The target was an acyl carrier protein from Myxococcota.

Target sequence: MTMTPAQARQRVAEALARVAPEIDLADVEDDVDLREELDIDSMDFRRFVIELCQALAVDIPEADYGRLATLGGAIEYVRERVASA

Starting antibody Fv, with each chain numbered sequentially: VH: DVQLQESGPSLVKPSQTLSLTCSVTGDPIKIALLSWIRKFPGNRLEYMGYVDEEGDIDYNPSLKSRISITRDTSKNQYYLDLNSVTTEDTATYYCANDLEDYWGQGTLVTVSA VL: DIVLTQSPATLSVTPGNSVSLSCRASQSIYRSLHWYQQKSHESPRLLIKFADERLSGIPSRFSGSGSGTDFTLSINSVETEDFGMYFCQQSYRDPVTFGGGTKLEIK

Modelled complex:
């Protein structure tokens, strides 16, 4: 069904908080790279993806991980994926 | 199929409150997101705000203190109140779940002395 | 607010020819761009969601493309029933906004 921008942002923020609770997302620009600019390593990134899959009851193939590289990309991906489920 | 229909006055005087009702019928009847969208003369569309299935509401900041969106889930009705209208509020008003492609027929509201 | 600029404002075409309608966003909206058609005296009708996903029942002559800031709606072999207004909409960031529209009319 349809997820609003605010709902999607909240779900992404919650998943990030579970793997990197020290990050304050209120001031993060949407196009900032999560791994390079926010120091989220590959293990934490994979945990982030797992948290999203579980929270949204969706499967995220590894081919799509590049779309999750930024906050904005992740928000849009979540909205598109939930709309297609 | 879900059906949406707007109802309310077609003429409102300046400074009054414009009040519209959106009635939802059909099968299935539940709407996850209900939006109010208006089309001005000259074909400009404006997204006014929405209410979601949990009752959370978001308003377009341009309408901030003048708009109220509410619902009555027992009647499957949604309401738009727009306070202190001017002639610039003359438009066709739609209720919709736009990304699911459910639209009311639209109702023209003219604001005129 | 995210501004969507549609061009051209009016597009005159002979039925059977193909056209492209442009929508440009003031900032990246990724793929959260949707296309609507509105004929005279009708409500809007969703054609394409998320840049390129055609809705069920929409003729295959309609297609969408683009991401980021530049988006295109293409209509191959325009039919007489296609004349009317076309609007793009972004739903990436609140408030949701629409483009100013392109009027598709018979040449």
């Amino acid at each position: 069904m349809t997820m609003t921008p605010a709902q999607a942002r909240q779900r992404v923020a919650e998943a990030l908080a579970r793997v990197a609770p020290e990050i304050d997302l209120a001031d993060v620009e949407d196009d900032v790279d999560l791994r390079e600019e926010l120091d989220i390593d590959s293990m934490d990134f994979r945990r982030f993806v797992i948290e999203l899959c579980q929270a949204l009851a969706v499967d995220i193939p590894e081919a799509d991980y590049g779309r999750l590289a930024t906050l904005g990309g992740a928000i849009e991906y979540v909205r598109e994926r939930v709309a297609s489920a | 199929d879900v059906q949406l229909q707007e109802s309310g006055p077609s003429l409102v005087k300046p400074s009054q409150t414009l009040s519209l009702t959106c009635s939802v019928t059909g099968d299935p009847i539940k709407i996850a997101l209900l939006s109010w969208i208006r089309k001005f003369p000259g074909n400009r569309l404006e997204y006014m705000g929405y209410v979601d299935e949990e009752g959370d509401i978001d308003y377009n900041p341009s309408l901030k203190s003048r708009i109220s969106i509410t619902r009555d889930t027992s009647k499957n009705q949604y309401y738009l109140d727009l306070n202190s209208v001017t002639t610039e509020d003359t438009a066709t008003y739609y209720c919709a779940n736009d990304l699911e492609d459910y639209w009311g027929q639209g109702t023209l509201v003219t604001v005129s002395a | 607010d995210i501004v969507l600029t549609q061009s051209p404002a009016t597009l005159s075409v002979t039925p059977g020819n193909s056209v492209s309608l442009s929508c440009r966003a003031s900032q990246s909206i990724y793929r959260s761009l949707h296309w609507y058609q509105q004929k005279s005296h009708e409500s809007p009708r969703l054609l394409i969601k998320f840049a390129d996903e055609r809705l069920s029942g929409i003729p295959s002559r309609f297609s969408g493309s683009g991401s980021g800031t530049d988006f295109t709606l293409s209509i191959n072999s325009v039919e007489t029933e296609d004349f009317g207004m076309y609007f793009c909409q972004q739903s990436y960031r609140d408030p949701v906004t629409f483009g100013g529209g392109t009027k598709l009319e018979i040449k």

All structures and binding outcomes here were predicted by computation, not measured.

## Mutant 1

With heavy L33N and Y50R and light Y30W and S32R, computed binding went down. Heavy Leu33 and Tyr50 had rested against target Thr4, and light Tyr30 against target Gly72, Gly73 and Glu76. The mutant could not be placed reliably, so its contacts offered no explanation. The starting design remained the reference.

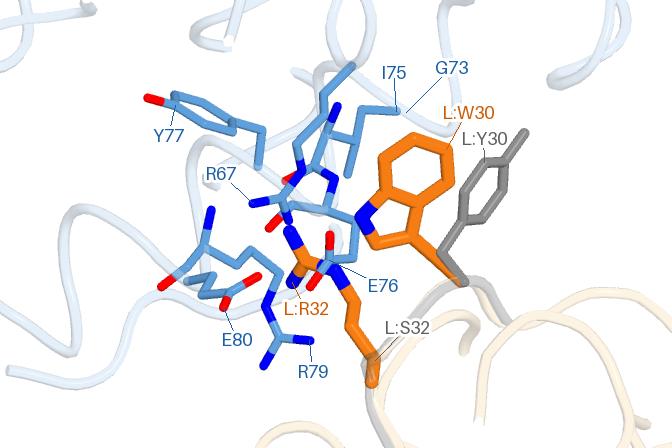
Light Y30W and S32R overlaid on the earlier pose near target Gly73, Glu76 and Arg79, with old side chains gray, new ones orange and target residues blue. Only one of the repeated predictions is pictured each time, with dashes for its possible hydrogen bonds; the discussion ignores those that don't recur across predictions.

## Mutant 2

Heavy L33V and N97S increased predicted affinity. Heavy Val33 only grazed target Thr2 and Thr4, where leucine had packed against Thr4, and heavy Ser97 lost asparagine's faint contact with Thr2. These lighter contacts did not explain the gain. This mutant became the reference.

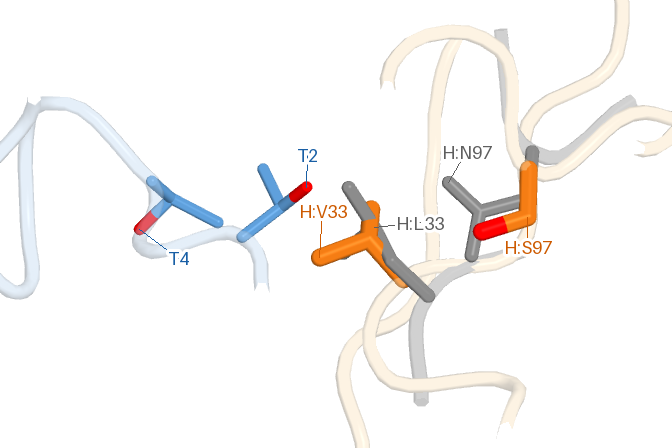
Heavy L33V and N97S beside target Thr2 and Thr4.

## Mutant 3

Heavy V33P and light Y92L were predicted to stabilize the complex greatly. Heavy Pro33 nestled against target Thr2 and Thr4, and neighboring Ala32 gained a backbone hydrogen bond to Thr2. Proline's compact, rigid ring may have shaped CDR-H1 to fit the target's N-terminus. Light Leu92 gave up tyrosine's hydrogen bond to target Asp30 but added nonpolar contact with Ile75 while staying against Glu76. Either substitution could have driven the gain, and both entered the reference.

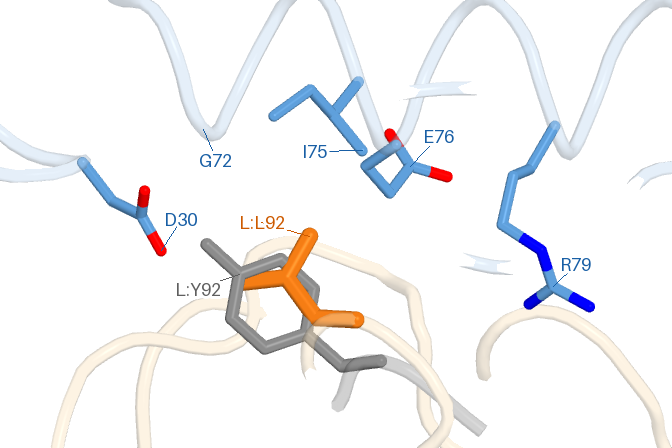
Light Y92L among target Asp30, Ile75 and Glu76.

## Mutant 4

After light F50W and S91D, computed binding fell sharply. Light Trp50 kept phenylalanine's contacts with target Arg79 and Glu80 but lost Ala83, while light Asp91 replaced serine's side-chain hydrogen bond to Arg79 with a salt bridge. Elsewhere, heavy Ala32 and Asp98 lost contacts with the target's N-terminus, so the new charge pair may have come at a cost to the overall fit. The reference was unchanged.

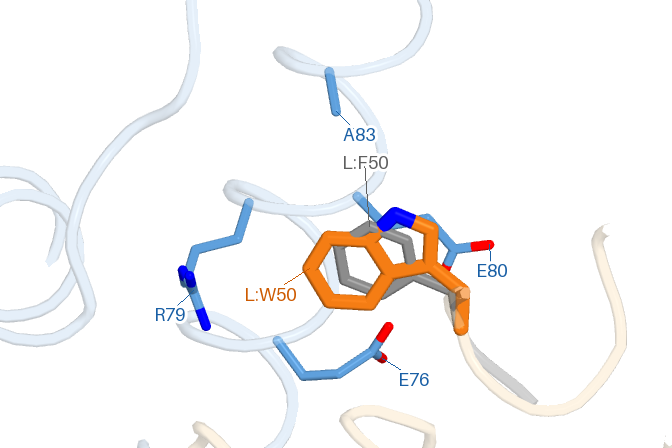
Light F50W beside target Arg79, Glu80 and Ala83.

## Mutant 5

Heavy P33L and D56N with light S91A and L92Y were computed to be strongly unfavorable, and were dropped. No dependable pose emerged. The mutant removed the proline and leucine just gained, along with the light Ser91 hydroxyl that had bonded to target Arg79. Heavy Asp56 had made no lasting contact.

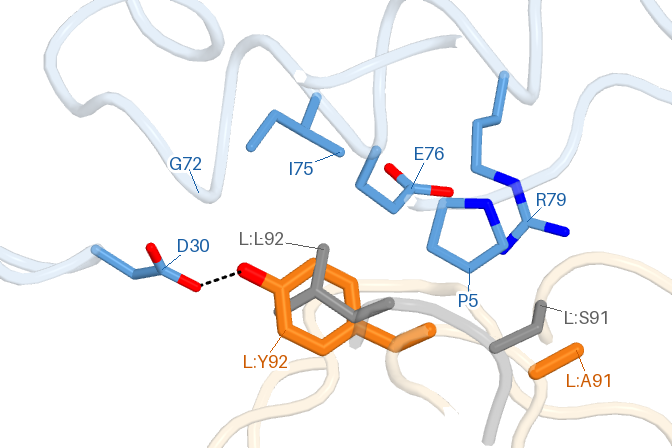
Light L92Y and S91A near target Asp30, Ile75 and Arg79.

## Mutant 6

Heavy Y50Q and light E53S made binding less likely, by the model. Heavy Gln50 still lay against target Thr4, though without a broad aromatic face. Light Ser53 escaped glutamate's likely repulsion from target Glu80 but lost its hydrogen bond to Ser84. The losses apparently outweighed the relief, and the reference stood.

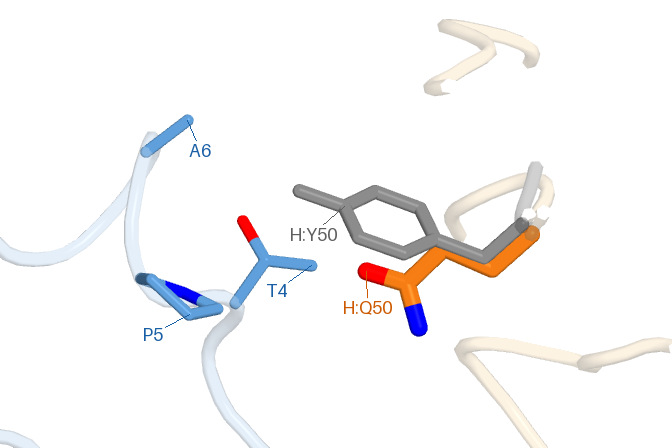
Heavy Y50Q beside target Thr4, Pro5 and Ala6.

## Mutant 7

Predicted affinity decreased with heavy Y50S and light E53L, S91D and L92T. Light Asp91 formed a salt bridge with target Arg79, and light Leu53 touched Ser84 in place of a hydrogen bond. However, heavy Ser50 no longer reached target Thr4, and light Thr92 lost Ile75. Shortening these side chains probably sacrificed useful packing. None of the substitutions was kept.

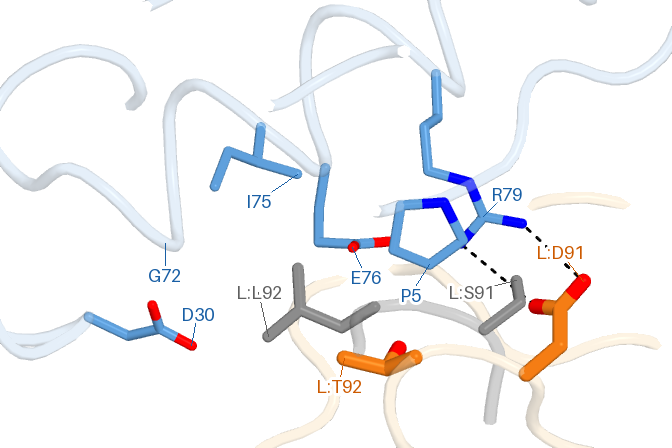
Light L92T and S91D near target Ile75, Glu76 and Arg79.

## Mutant 8

Heavy I29R and light F50W were predicted to destabilize the complex, leaving the reference in place. Light Trp50 covered the same target residues as phenylalanine. Heavy Arg29, though, lost isoleucine's packing and backbone hydrogen bond with target Met1, and heavy Asp98 let go of target Thr2 and Arg79. A long, charged side chain may have been a poor partner for methionine.

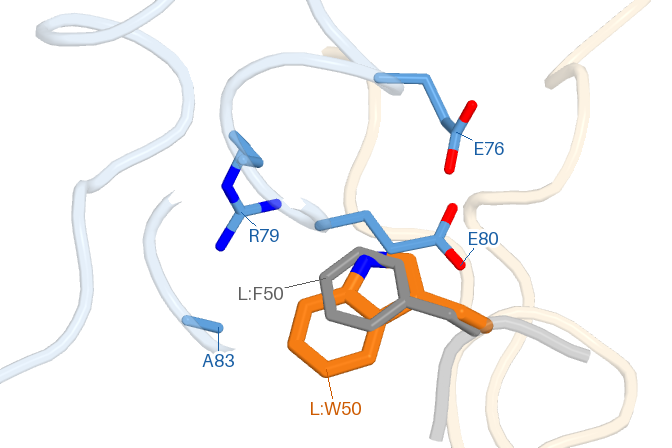
Light F50W against target Arg79, Glu80 and Ala83.

## Mutant 9

Light E53Q and D94G lowered computed binding. Light Gln53 turned a like-charge encounter with target Glu80 into a hydrogen bond, but lost the bond to Ser84. Light Gly94 had no side chain to rest on target Pro5 and may also have loosened CDR-L3. Both were discarded.

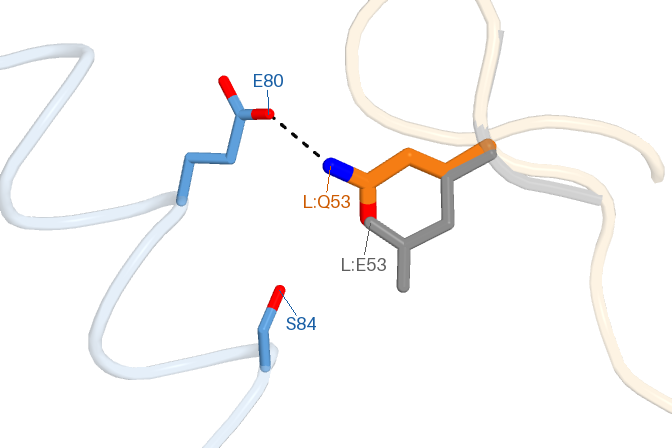
Light E53Q near target Glu80 and Ser84.

## Mutant 10

With heavy P33Q and light D94M, the design was far less likely to bind, by the model, and the reference stayed. Longer, flexible side chains replaced those that had fitted against target Thr2, Thr4 and Pro5. Crowding was possible, but the pose was too uncertain to show it.

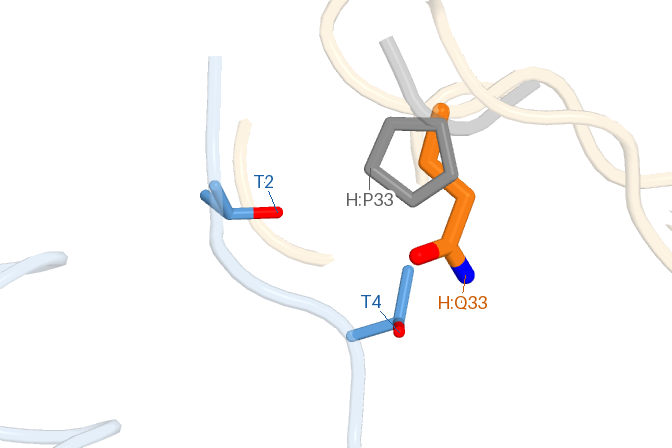
Heavy P33Q overlaid on the earlier pose beside target Thr2 and Thr4.

## Mutant 11

Heavy I29T, P33A and D98T with light F50M greatly decreased predicted affinity. On the heavy chain, Thr29 lost target Met1, Ala33 merely brushed Thr4, and Thr98 lost aspartate's bonds to Thr2 and Arg79. Light Met50 touched target Glu76 instead of Arg79, Glu80 and Ala83. The hold on both the N-terminus and the helix seemed to suffer, and nothing was carried forward.

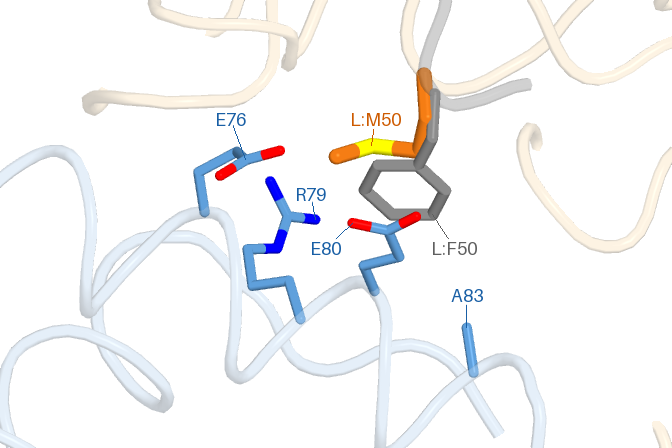
Light F50M near target Glu76, Arg79 and Glu80.

## Mutant 12

Heavy D58V and S97N with light F50W and S91D were computed to be favorable. Light Trp50 lay against target Arg79 and Glu80, and light Asp91 formed a salt bridge with Arg79. Heavy Val58 and Asn97 came lightly against target Ala6 and Thr2, respectively, where their predecessors had made no stable contact. Heavy Tyr50 gained a hydrogen bond to the Ala6 backbone, though heavy Ala32 lost its bond to Thr2.

The same light pair had fared badly in mutant 4, so one or both heavy substitutions made the difference, perhaps by adjusting how the heavy chain sat. This mutant became the reference.

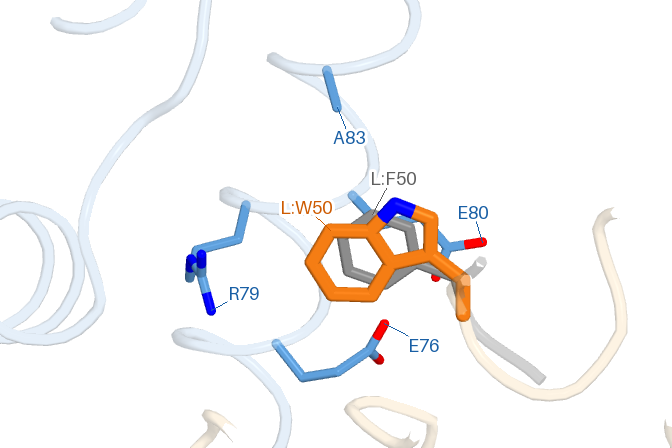
Light F50W alongside target Arg79, Glu80 and Ala83.

## Mutant 13

Heavy Y50I with light D91L, L92M and D94M was predicted to destabilize the complex severely, and was set aside. No reliable pose was found. Isoleucine could not supply heavy Tyr50's hydrogen bond to target Ala6, nor leucine light Asp91's salt bridge to Arg79, but the effects could not be separated.

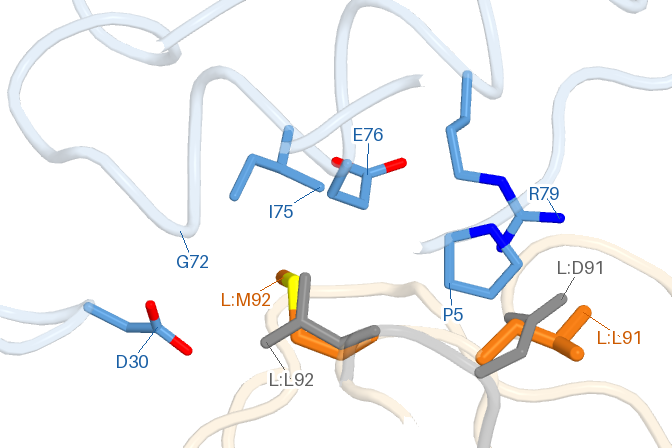
Light L92M and D91L overlaid on the earlier pose near target Ile75 and Arg79.

## Mutant 14

Computed binding dropped steeply with light I29V and D91G. Light Val29 grazed target Glu76, as isoleucine had. Light Gly91 kept the backbone hydrogen bond to target Arg79 but lost the salt bridge, and heavy Tyr50 lost its contacts with Pro5 and Ala6. This suggested that the backbone bond alone was a poor anchor for the arginine. The reference held.

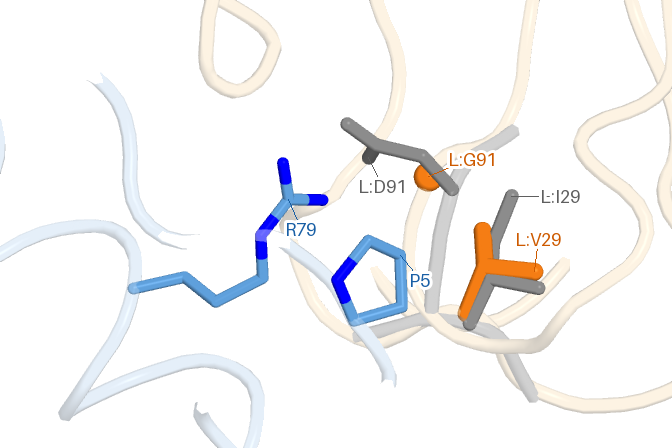
Light D91G and I29V, shown with target Pro5 and Arg79.

## Mutant 15

Heavy V58E and light D91S decreased predicted affinity. Heavy Glu58 pressed more closely on target Ala6 than valine had, but brought a charge to a nonpolar side chain. Light Ser91 made a neutral hydrogen bond to target Arg79 in place of the salt bridge. Either could have caused the decline, and neither was kept.

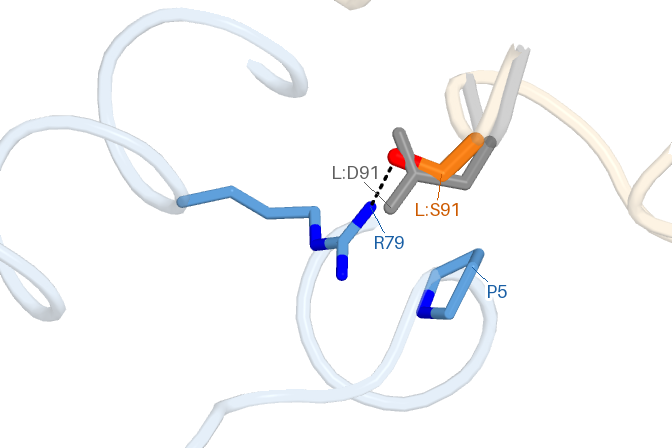
Light D91S, shown with target Pro5 and Arg79.

## Mutant 16

Light Y30N, R31N, R93Y and V96K were computed to be highly unfavorable. They removed light Tyr30's ring from target Gly72 and Gly73, eliminated the salt bridges from light Arg31 to target Glu80 and light Arg93 to target Asp30, and put a charge near target Pro5. With no trustworthy pose, the cause remained uncertain. The reference was retained.

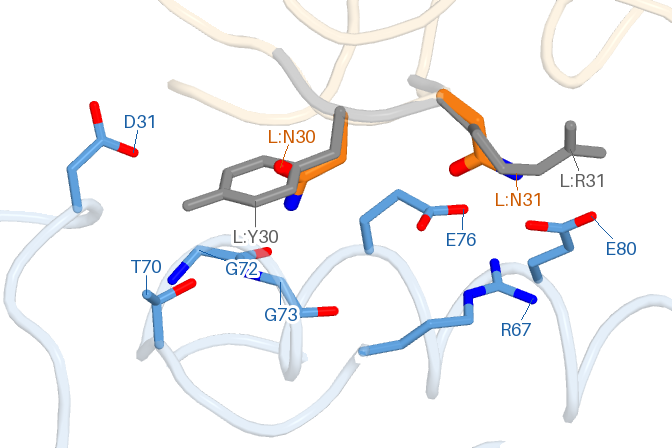
Light Y30N and R31N overlaid on the earlier pose near target Gly72, Gly73 and Glu80.

## What the predictions favor

Mutant 12 was the best design, with a confidently modelled interface and far higher predicted affinity than the start. It carried heavy L33P and D58V and light F50W, S91D and Y92L, with heavy 97 back at asparagine.

Final sequence: VH: DVQLQESGPSLVKPSQTLSLTCSVTGDPIKIAPLSWIRKFPGNRLEYMGYVDEEGDIVYNPSLKSRISITRDTSKNQYYLDLNSVTTEDTATYYCANDLEDYWGQGTLVTVSA VL: DIVLTQSPATLSVTPGNSVSLSCRASQSIYRSLHWYQQKSHESPRLLIKWADERLSGIPSRFSGSGSGTDFTLSINSVETEDFGMYFCQQDLRDPVTFGGGTKLEIK

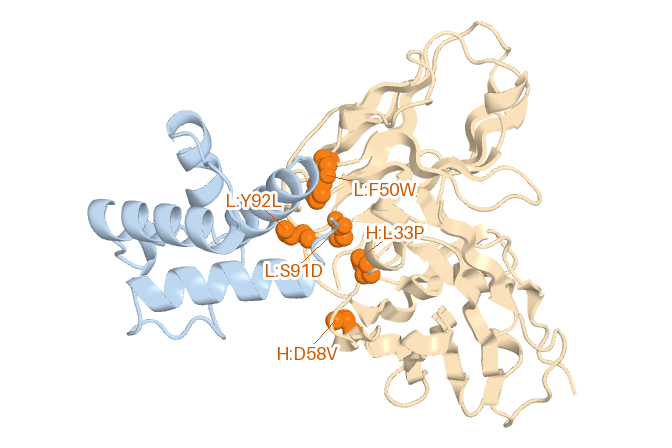
The final complex, with the target pale blue, the binder pale orange and side chains that differ from the start as orange spheres.

At the target's N-terminus, the predictions favor compact packing from heavy Pro33 against Thr2 and Thr4, and an aromatic heavy Tyr50 over Thr4 and Pro5 that bonds to the Ala6 backbone. Heavy Asp52 and Glu53 supply hydrogen bonds to target Gln7, heavy Glu100 bonds to Thr2, and light Asp94 rests on Pro5.

Along the target helix from Gly72 to Glu80, they favor light Tyr30 over the glycines, a nonpolar light Leu92 against Ile75, and an aromatic at light 50 across Arg79 and Glu80. Opposite charges complete the fit: light Arg31 with target Glu80, light Arg93 with target Asp30, and light Asp91 with target Arg79. The Trp50 and Asp91 pair was favored only alongside heavy Val58 and Asn97.

The predictions argue against long or polar residues at heavy 33, replacing heavy Tyr50, removing the polar side chain at light 91, and stripping CDR-L1 and CDR-L3 of their arginines. Every mutant combined substitutions, so these preferences are inferences that may depend on the surrounding sequence.